Student: How can one small protein hold a surface where greasy side chains and charged ones sit side by side? The target is an acyl-CoA thioester hydrolase from Ekhidna, and the binder is a 92-residue minibinder.
Target: MSEVKYKFRVRWADLDPNGHMRHTAYNDYCAQARLMYFEEISMPFQKLLEMNVGPILFREDTRFFKEIRMNEEFEVGFTISKLRKDGSKWSFRHNIYTKDGDLSAKIDVDGAWLDIEKRRTTVPPAELSGLLNDGIKSEDFEWIPDKVKA
Starting binder: GEKSPLEEALEFAEEAVEYVEEAEEELDDEDELEYARVSAAGFVLVASFLKEGGVDPAELREKADELKSRVRNPDAKRAIDNYLALFERSLQ

Modelled complex:
């Protein structure tokens, strides 16, 4: 199993006063990486809207380890760390690496799919759930159990 | 009576939050619940403007700022900003 990675370069607007990439910029690059991943699996954001679904986040956890400085290249990883088999609930992990390959940060996001017209969470269309099930998984990947009815 | 787009988005965001809570049975932490609710509300707001077409980005930002003014959790405010960034990317 291999992590998908996207290369970026720190911009002037991304810096804090100490010349390091500001912490909120990390999450912004993770959002871009998610879009790039979906584009690569033939699910660009416009197609998701046409399918009447969109991602929503419930939780975002960020841990920082090493700074990234102005004009440095860095990589944002993407793996699926948790998934319900029908695709209705998921977690993604973004490991962010310095130019030297050191772990700079680890971001975990938990989310689900929203039906845009009904404005409620939904099981995504089978094409989308299939692509998620075939996606690159983290080493510690876990299946989210099917929802148990009370 | 006719409701404003913001009123409709907020009402539907409350419904989305309710369904999110059911799907996230482990979410007992009030800050995590607020994050999920605001994230759903922000997405519904952005998605509603995208689907209607002819959307003025300045109006969307104004409505997003109104939603953010009701939120205490800074991570929840950032989630709304992330959906705005997705909107801007989708226009390219």
């Amino acid at each position: 199993m291999s992590e998908v990675k996207y290369k970026f370069r720190v911009r002037w607007a991304d810096l804090d006063p100490n010349g390091h990439m500001r912490h909120t910029a990390y999450n912004d690059y993770c959002a871009q990486a998610r879009l790039m991943y979906f584009e690569e699996i033939s699910m660009p954001f416009q197609k998701l809207l046409e399918m009447n679904v969109g991602p929503i986040l419930f939780r975002e956890d960020t841990r920082f380890f090493k700074e990234i400085r102005m004009n440095e290249e860095f990589e944002v990883g993407f793996t699926i760390s948790k998934l319900r088999k029908d695709g209705s609930k998921w977690s993604f992990r973004h490991n962010i690496y310095t130019k030297d390959g050191d772990l700079s940060a680890k971001i975990d996001v938990d989310g689900a799919w929203l039906d845009i017209e009904k404005r409620r969470t939904t099981v995504p269309p089978a094409e989308l759930s299939g692509l998620l099930n075939d996606g690159i998984k983290s080493e510690d990947f876990e299946w989210i159990p099917d929802k148990v009815k009370a | 009576g006719e409701k404003s787009p913001l009123e409709e988005a907020l009402e539907f965001a409350e419904e989305a939050v309710e369904y999110v809570e059911e799907a996230e049975e482990e979410l007992d932490d009030e800050d995590e619940l607020e994050y999920a609710r605001v994230s759903a509300a922000g997405f519904v707001l952005v998605a509603s403007f995208l689907k209607e077409g002819g959307v003025d980005p300045a109006e969307l930002r104004e409505k997003a700022d109104e939603l953010k003014s009701r939120v205490r959790n800074p991570d929840a405010k950032r989630a709304i900003d992330n959906y705005l960034a997705l909107f801007e990317r989708s226009l390219q």

Tutor: That mixture is the problem. The target's I56, L57 and F58 form a greasy strand, with F45, L49, L114 and I116 also nonpolar. Around them stand positive R84, K89, R119, R120 and K147, and negative E39 and E60. Grease wants nonpolar cover, while a charge that loses water wants an opposite partner. Everything we say about structure or binding comes from computed models and scores, not from laboratory measurement. The starting binder, our first parent, has no predicted pose firm enough to read contacts from.

Student: Round 1 makes three changes in binder helix 2 and one in helix 4. Can the Y35→I + A47→Y + K51→H + L86→W variant out-bind the parent?

Tutor: No, it is predicted to fall short, so the parent stays. Y35 loses its ring and hydroxyl, while positions 47 and 86 gain large aromatics. Neither model places these residues reliably against the target, so the contacts can't explain the result.

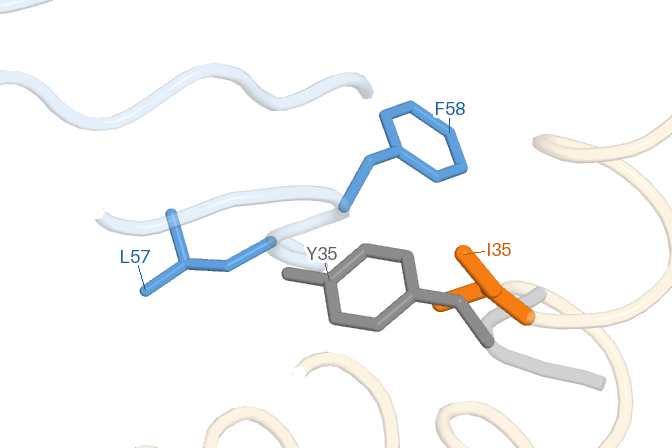
Y35→I near target L57 and F58, with the old binder laid onto the new pose; the old side chain is gray, the new one orange and the target blue. Here and below, any dashes link polar atoms that lie close in one sampled model; the text goes by what most predictions agree on, which may be fewer bonds.

Student: Round 2 puts a large aromatic in helix 2 and removes a positive charge from helix 4. What does S39→F + R78→Q do to the interaction with the target?

Tutor: It is predicted to loosen it, and the parent is kept. Again there is no dependable pose before or after, so we can't say which change matters or why.

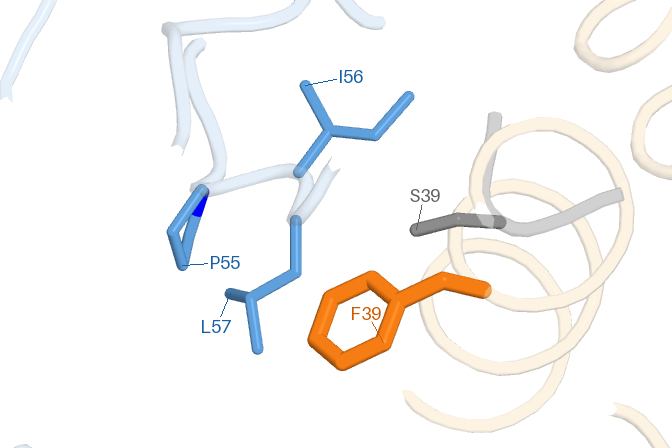
S39→F near target P55, I56 and L57.

Student: Round 3 stays in helix 2, with a branched nonpolar side chain at 39 and an added hydroxyl at 43. Does S39→I + F43→Y improve complementarity at the interface?

Tutor: No, binding is predicted to worsen, and the parent is unchanged. Contacts are still unreadable. Two bulky, greasy replacements for S39 have now lost, but each had a partner, so S39 isn't proven to be the cause.

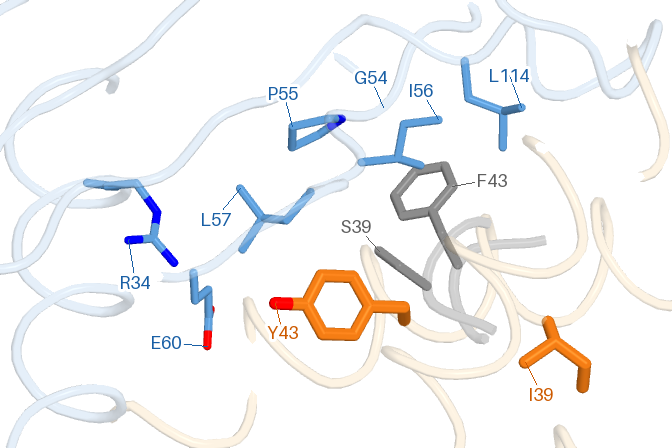
S39→I and F43→Y near target R34, G54, P55, I56, L57, E60 and L114.

Student: Round 4 adds a negative charge near the end of helix 1 and shortens an acid in the loop after it. Can the A23→E + E26→D variant out-bind the parent?

Tutor: Yes, and by a large margin in the predictions. Both changes carry forward, and the new parent has a readable pose. In it, binder E23 forms a salt bridge with target K147, a pairing alanine can't make. D26 only grazes target R59. The old contacts are unknown and the changes came together, so E23's credit is plausible, not shown.

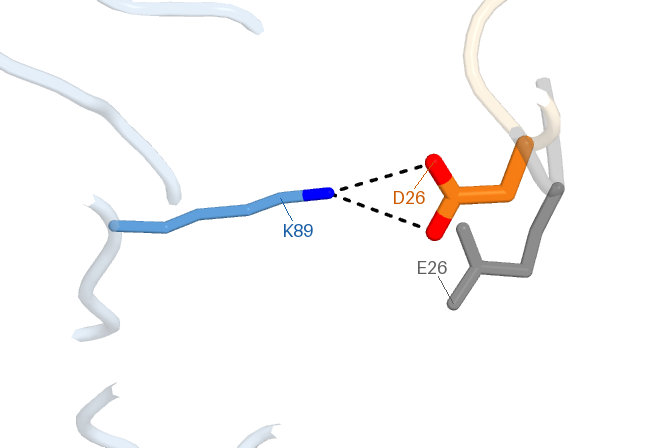
E26→D near target K89.

Student: Round 5 works on helix 1. F12 lies against target L114, I116 and R119, and V20 against F58. What does F12→I + V20→E do to the interaction with the target?

Tutor: It is predicted to tighten it, and both changes join the parent. I12 keeps only R119. E20 still covers F58, and adds contact and a hydrogen bond with T121 and a salt bridge with K89. Binder E24 gives up its own salt bridge to K89. A likely reason for the gain is E20's negative charge beside a positive lysine, though I12 changed too.

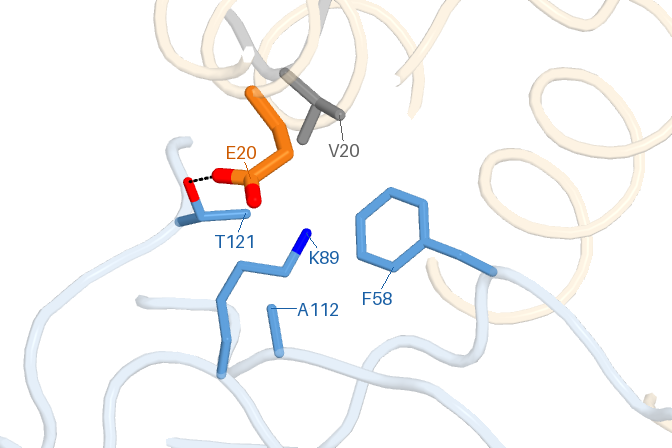
V20→E near target F58, K89, A112 and T121.

Student: Round 6 changes A47 in helix 2, which lightly meets target L49 and I116, and L86 in helix 4, which covers L35 and F45. Does A47→P + L86→V improve complementarity at the interface?

Tutor: No, binding is predicted to worsen greatly, so the parent stays. P47 rests on L49, but V86 keeps just a light touch on L35. Nearby, binder L50 loses target F45 and L49, and K51 loses its hydrogen bond to N52. Proline can't supply the usual backbone hydrogen bond within a helix, so it may have disturbed this stretch.

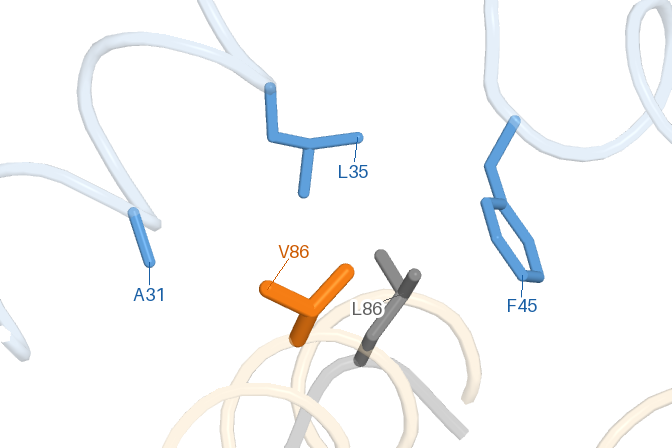
L86→V near target A31, L35 and F45.

Student: Round 7 touches helix 1, the loop and helix 2. In the parent, E24 has a salt bridge with target R84 and lies along K89, L27 covers F58, and Y35 covers L57, F58 and R59 while hydrogen-bonding to E60. Can the I12→V + E24→R + L27→P + Y35→F variant out-bind the parent?

Tutor: No, it is predicted to fall short, and the parent remains. V12 holds R119 and adds L114. F35 keeps the packing but not the hydrogen bond, and P27 loses F58. R24 shifts to F58, giving up R84 and K89. Binder E23 takes over a salt bridge with R84, evidently not enough to compensate. Positive R24 probably suits this positive corner poorly, but four changes share the loss.

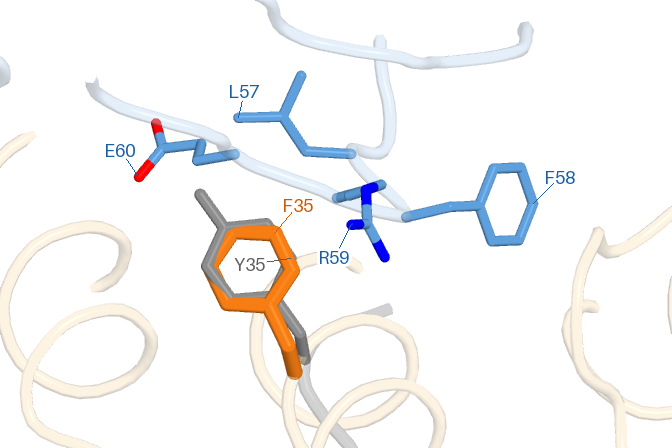
Y35→F near target L57, F58, R59 and E60.

Student: Round 8 has three changes in helix 1 and one in helix 4, where R89 lies against target L35. What does I12→F + Y19→I + E20→A + R89→E do to the interaction with the target?

Tutor: It is predicted to loosen it, so the parent holds. F12 reaches L114 and I116 as well as R119, yet that doesn't rescue the set. I19 keeps R120 but drops T121. A20 keeps F58 but loses the salt bridge with K89 and the hydrogen bond to T121. E89 sits near target E39, negative beside negative. Lost charge pairing is a reasonable suspect, with no single change isolated.

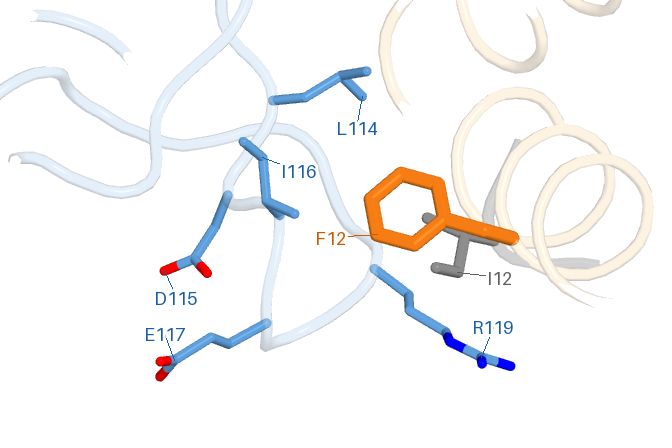
I12→F near target L114, D115, I116, E117 and R119.

Student: Round 9 changes the loop, helix 2 and helix 4. E25 and S90 have no lasting contact with the target, while Y35 has its packing and its hydrogen bond to E60. Does E25→G + Y35→L + S90→A improve complementarity at the interface?

Tutor: Yes, binding is predicted to improve, and all three changes enter the parent. L35 still covers target L57, F58 and R59 without the bond to E60. G25 remains free of the target, and A90 lightly meets Q46. Elsewhere, binder D26 gains a salt bridge with K89, while E8 loses one with R119. Perhaps nonpolar leucine suits this greasy strand well enough to do without the hydroxyl.

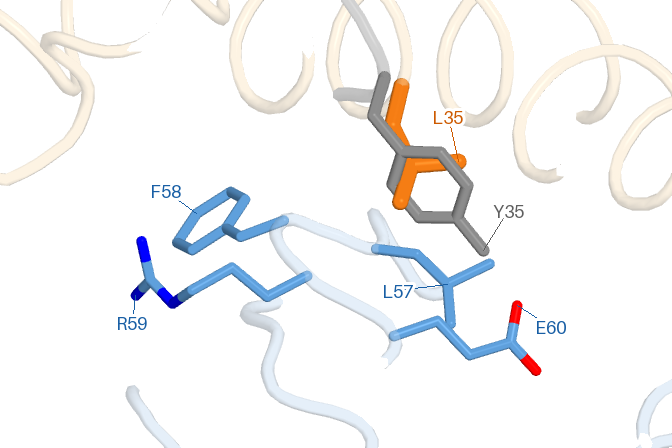
Y35→L near target L57, F58, R59 and E60.

Student: Round 10 removes E24's charge, enlarges two helix 2 side chains, and puts a positive charge at N82 in helix 4, which rests on target A31. Can the E24→N + A47→L + L50→F + N82→K variant out-bind the parent?

Tutor: No, it is predicted to fall short, and the parent stays. There is more contact in places: L47 covers L49, N52 and I116, and F50 spans Q46, L49 and E50. K82 gains a salt bridge with E60, but lies near positive R34, and binder R78 loses its own bridge to E60. N24 merely brushes R84. Neutral asparagine can't replace E24's salt bridge, which may contribute to the loss.

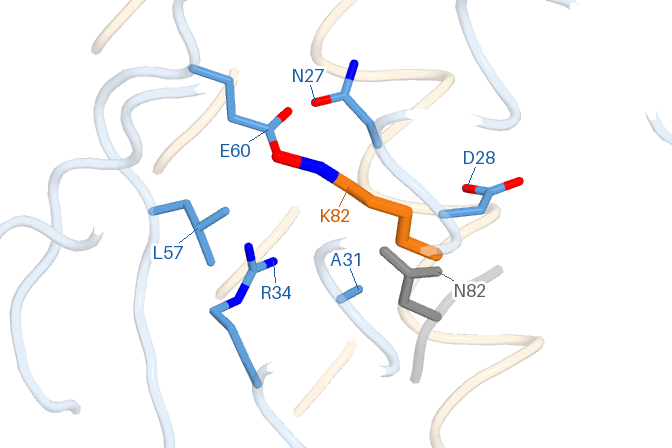
N82→K near target N27, D28, A31, R34, L57 and E60.

Student: Round 11 reshapes the loop residue L27, which covers target F58, and helix 2's L50, which covers L49. What does L27→I + L50→Y do to the interaction with the target?

Tutor: It is predicted to tighten it, and both changes are kept. I27 still covers F58, and Y50 still covers L49. Binder Y83 now meets P55, while D26 loses its salt bridge with K89. So little changes in the contacts that they don't really explain the gain.

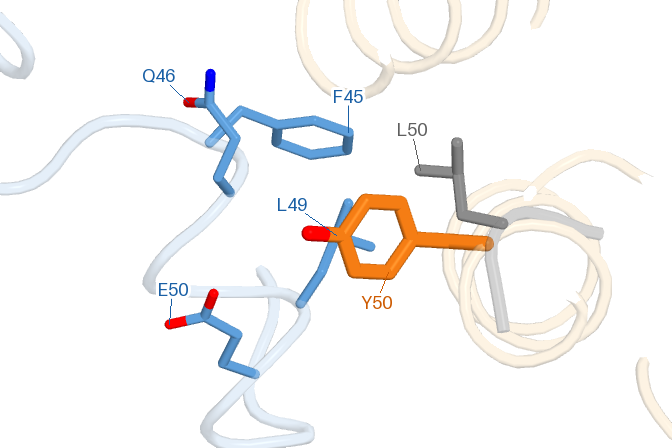
L50→Y near target F45, Q46, L49 and E50.

Student: Round 12 puts large side chains at A16 in helix 1, which rests on target R120, and at L35 in helix 2, over L57, F58 and R59. Does A16→R + L35→W improve complementarity at the interface?

Tutor: No, binding is predicted to worsen greatly. The model loses its dependable pose, and the parent stands. Both replacements are much bulkier, so crowding is a fair guess, but without a pose it can't be checked or assigned to either position.

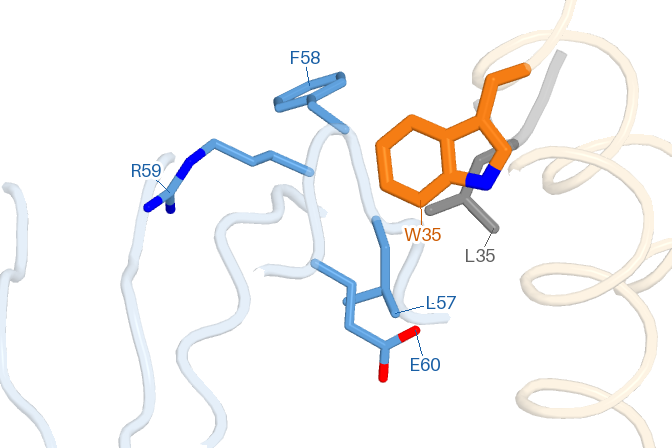
L35→W near target L57, F58, R59 and E60.

Student: Round 13 changes E14 in helix 1, which has no lasting target contact, A36 and V44 in helix 2, and L86 in helix 4. A36 covers target F58 and pairs backbone to backbone with L57; V44 covers I116. Can the E14→R + A36→V + V44→S + L86→A variant out-bind the parent?

Tutor: Yes, it is predicted to, and all four changes carry forward. V36 keeps both of its contacts, and A86 still covers L35 and F45 despite its smaller size. S44 only skims L114 and I116, and R14 remains uninvolved. Binder I12 gains L114, S39 gains I56 and Y50 gains E50, while Y19 loses T121. The contacts don't single out a cause.

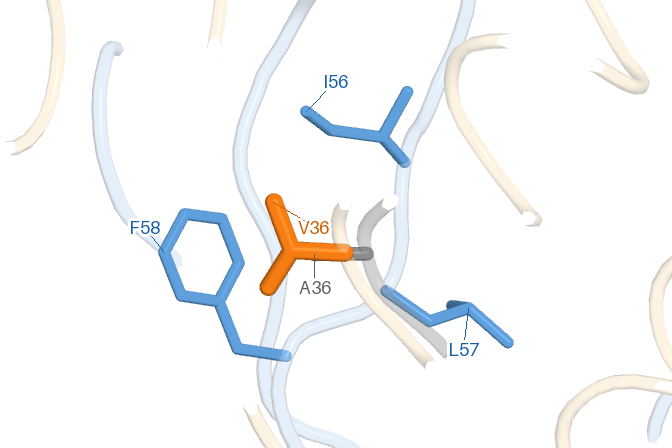
A36→V near target I56, L57 and F58.

Student: Round 14 changes helices 1 and 2. E15 has a salt bridge with target R119, A16 pairs with R119 through the backbone, E32 covers F58, and F43 fills in against F45, L49, V53, G54 and I116. What does E15→L + A16→V + E32→R + F43→L do to the interaction with the target?

Tutor: It is predicted to loosen it greatly, leaving no trustworthy pose, so the parent stays. Leucine at 15 can't form a salt bridge with R119, which is one likely cost. The share belonging to the other three is unknown.

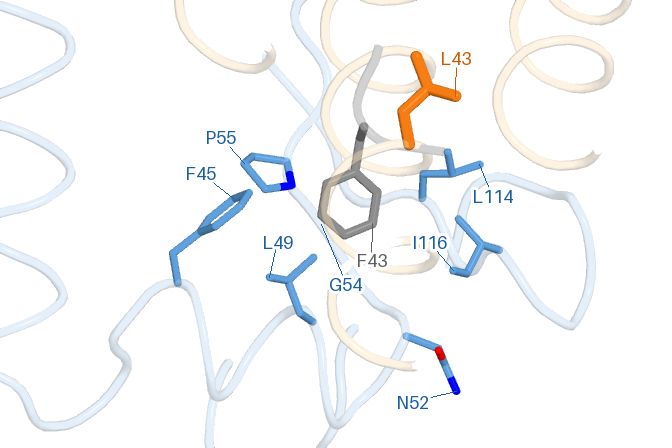
F43→L near target F45, L49, N52, G54, P55, L114 and I116, with the variant laid onto the earlier design's pose.

Student: Round 15 puts an acid at L35, reverses two helix 2 changes, and neutralizes D75 in helix 4, which sits near target E60 with the same charge. Does L35→E + V36→A + S44→V + D75→N improve complementarity at the interface?

Tutor: No, binding is predicted to worsen greatly, and the parent is retained. N75 removes one clash of charge, but E35 brings another to E60 and gives up L57, F58 and R59. A36 keeps F58 but loses the backbone pairing with L57, while V44 regains I116. A negative charge on a greasy strand beside E60 is the likeliest problem.

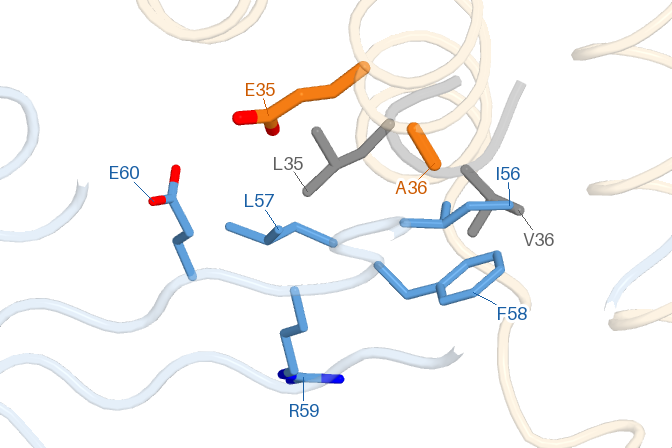
L35→E and V36→A near target I56, L57, F58, R59 and E60.

Student: Round 16 replaces E20 in helix 1, V36 in helix 2, and R89 and A90 in helix 4. R89 now has a salt bridge with target E39, and A90 covers F45 and Q46. Can the E20→L + V36→A + R89→F + A90→L variant out-bind the parent?

Tutor: No, it is predicted to fall far short, and the parent stays. L20 keeps T121 but loses F58 and the salt bridge with K89. F89 finds no lasting contact, so the bridge to E39 goes too. A36 and L90 touch what their predecessors did. Neither leucine nor phenylalanine can pair with a charge, which plausibly accounts for much of the loss.

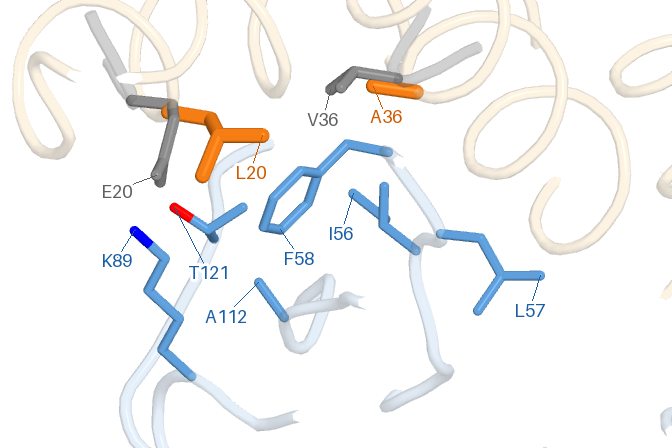
E20→L and V36→A near target I56, L57, F58, K89, A112 and T121.

Student: So which design finishes on top?

Tutor: The round 13 design, predicted to be far better than the start.
Best design: GEKSPLEEALEIAREAVEYEEEEEGDIDDEDELELVRVSAAGFSLVASFYKEGGVDPAELREKADELKSRVRNPDAKRAIDNYLAAFERALQ

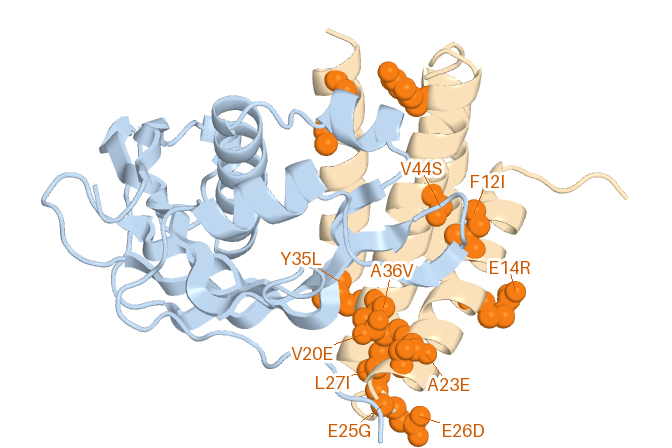
The whole final complex, with the target pale blue, the binder pale orange, and the side chains that differ from the start shown as orange spheres.

Student: What does this target want from a binder?

Tutor: The predictions favor an acidic helix 1 facing the target's positive rim: E8, E11 and E15 toward R119, E20 toward K89, E23 toward K147 and E24 toward R84. Variants that removed the charge at 15, 20 or 24 all lost, though always alongside other changes.

Helix 2 needs nonpolar cover. L35 lies over L57 and F58, and isoleucine, phenylalanine, tryptophan and glutamate there all appeared in losing sets. V36 covers F58, and F43 fills the pocket around F45, L49 and I116. S39 hydrogen-bonds to the backbone of L57, and its bulky replacements lost. In helix 4, R89 answers E39, while A86 and A90 sit against F45.

Avoid positive charge facing R84 and K89, negative charge beside E39 or E60, and proline or bulk at A47. Keep A16 small, too. These are leanings rather than proofs, because every round combined changes and none was tested alone.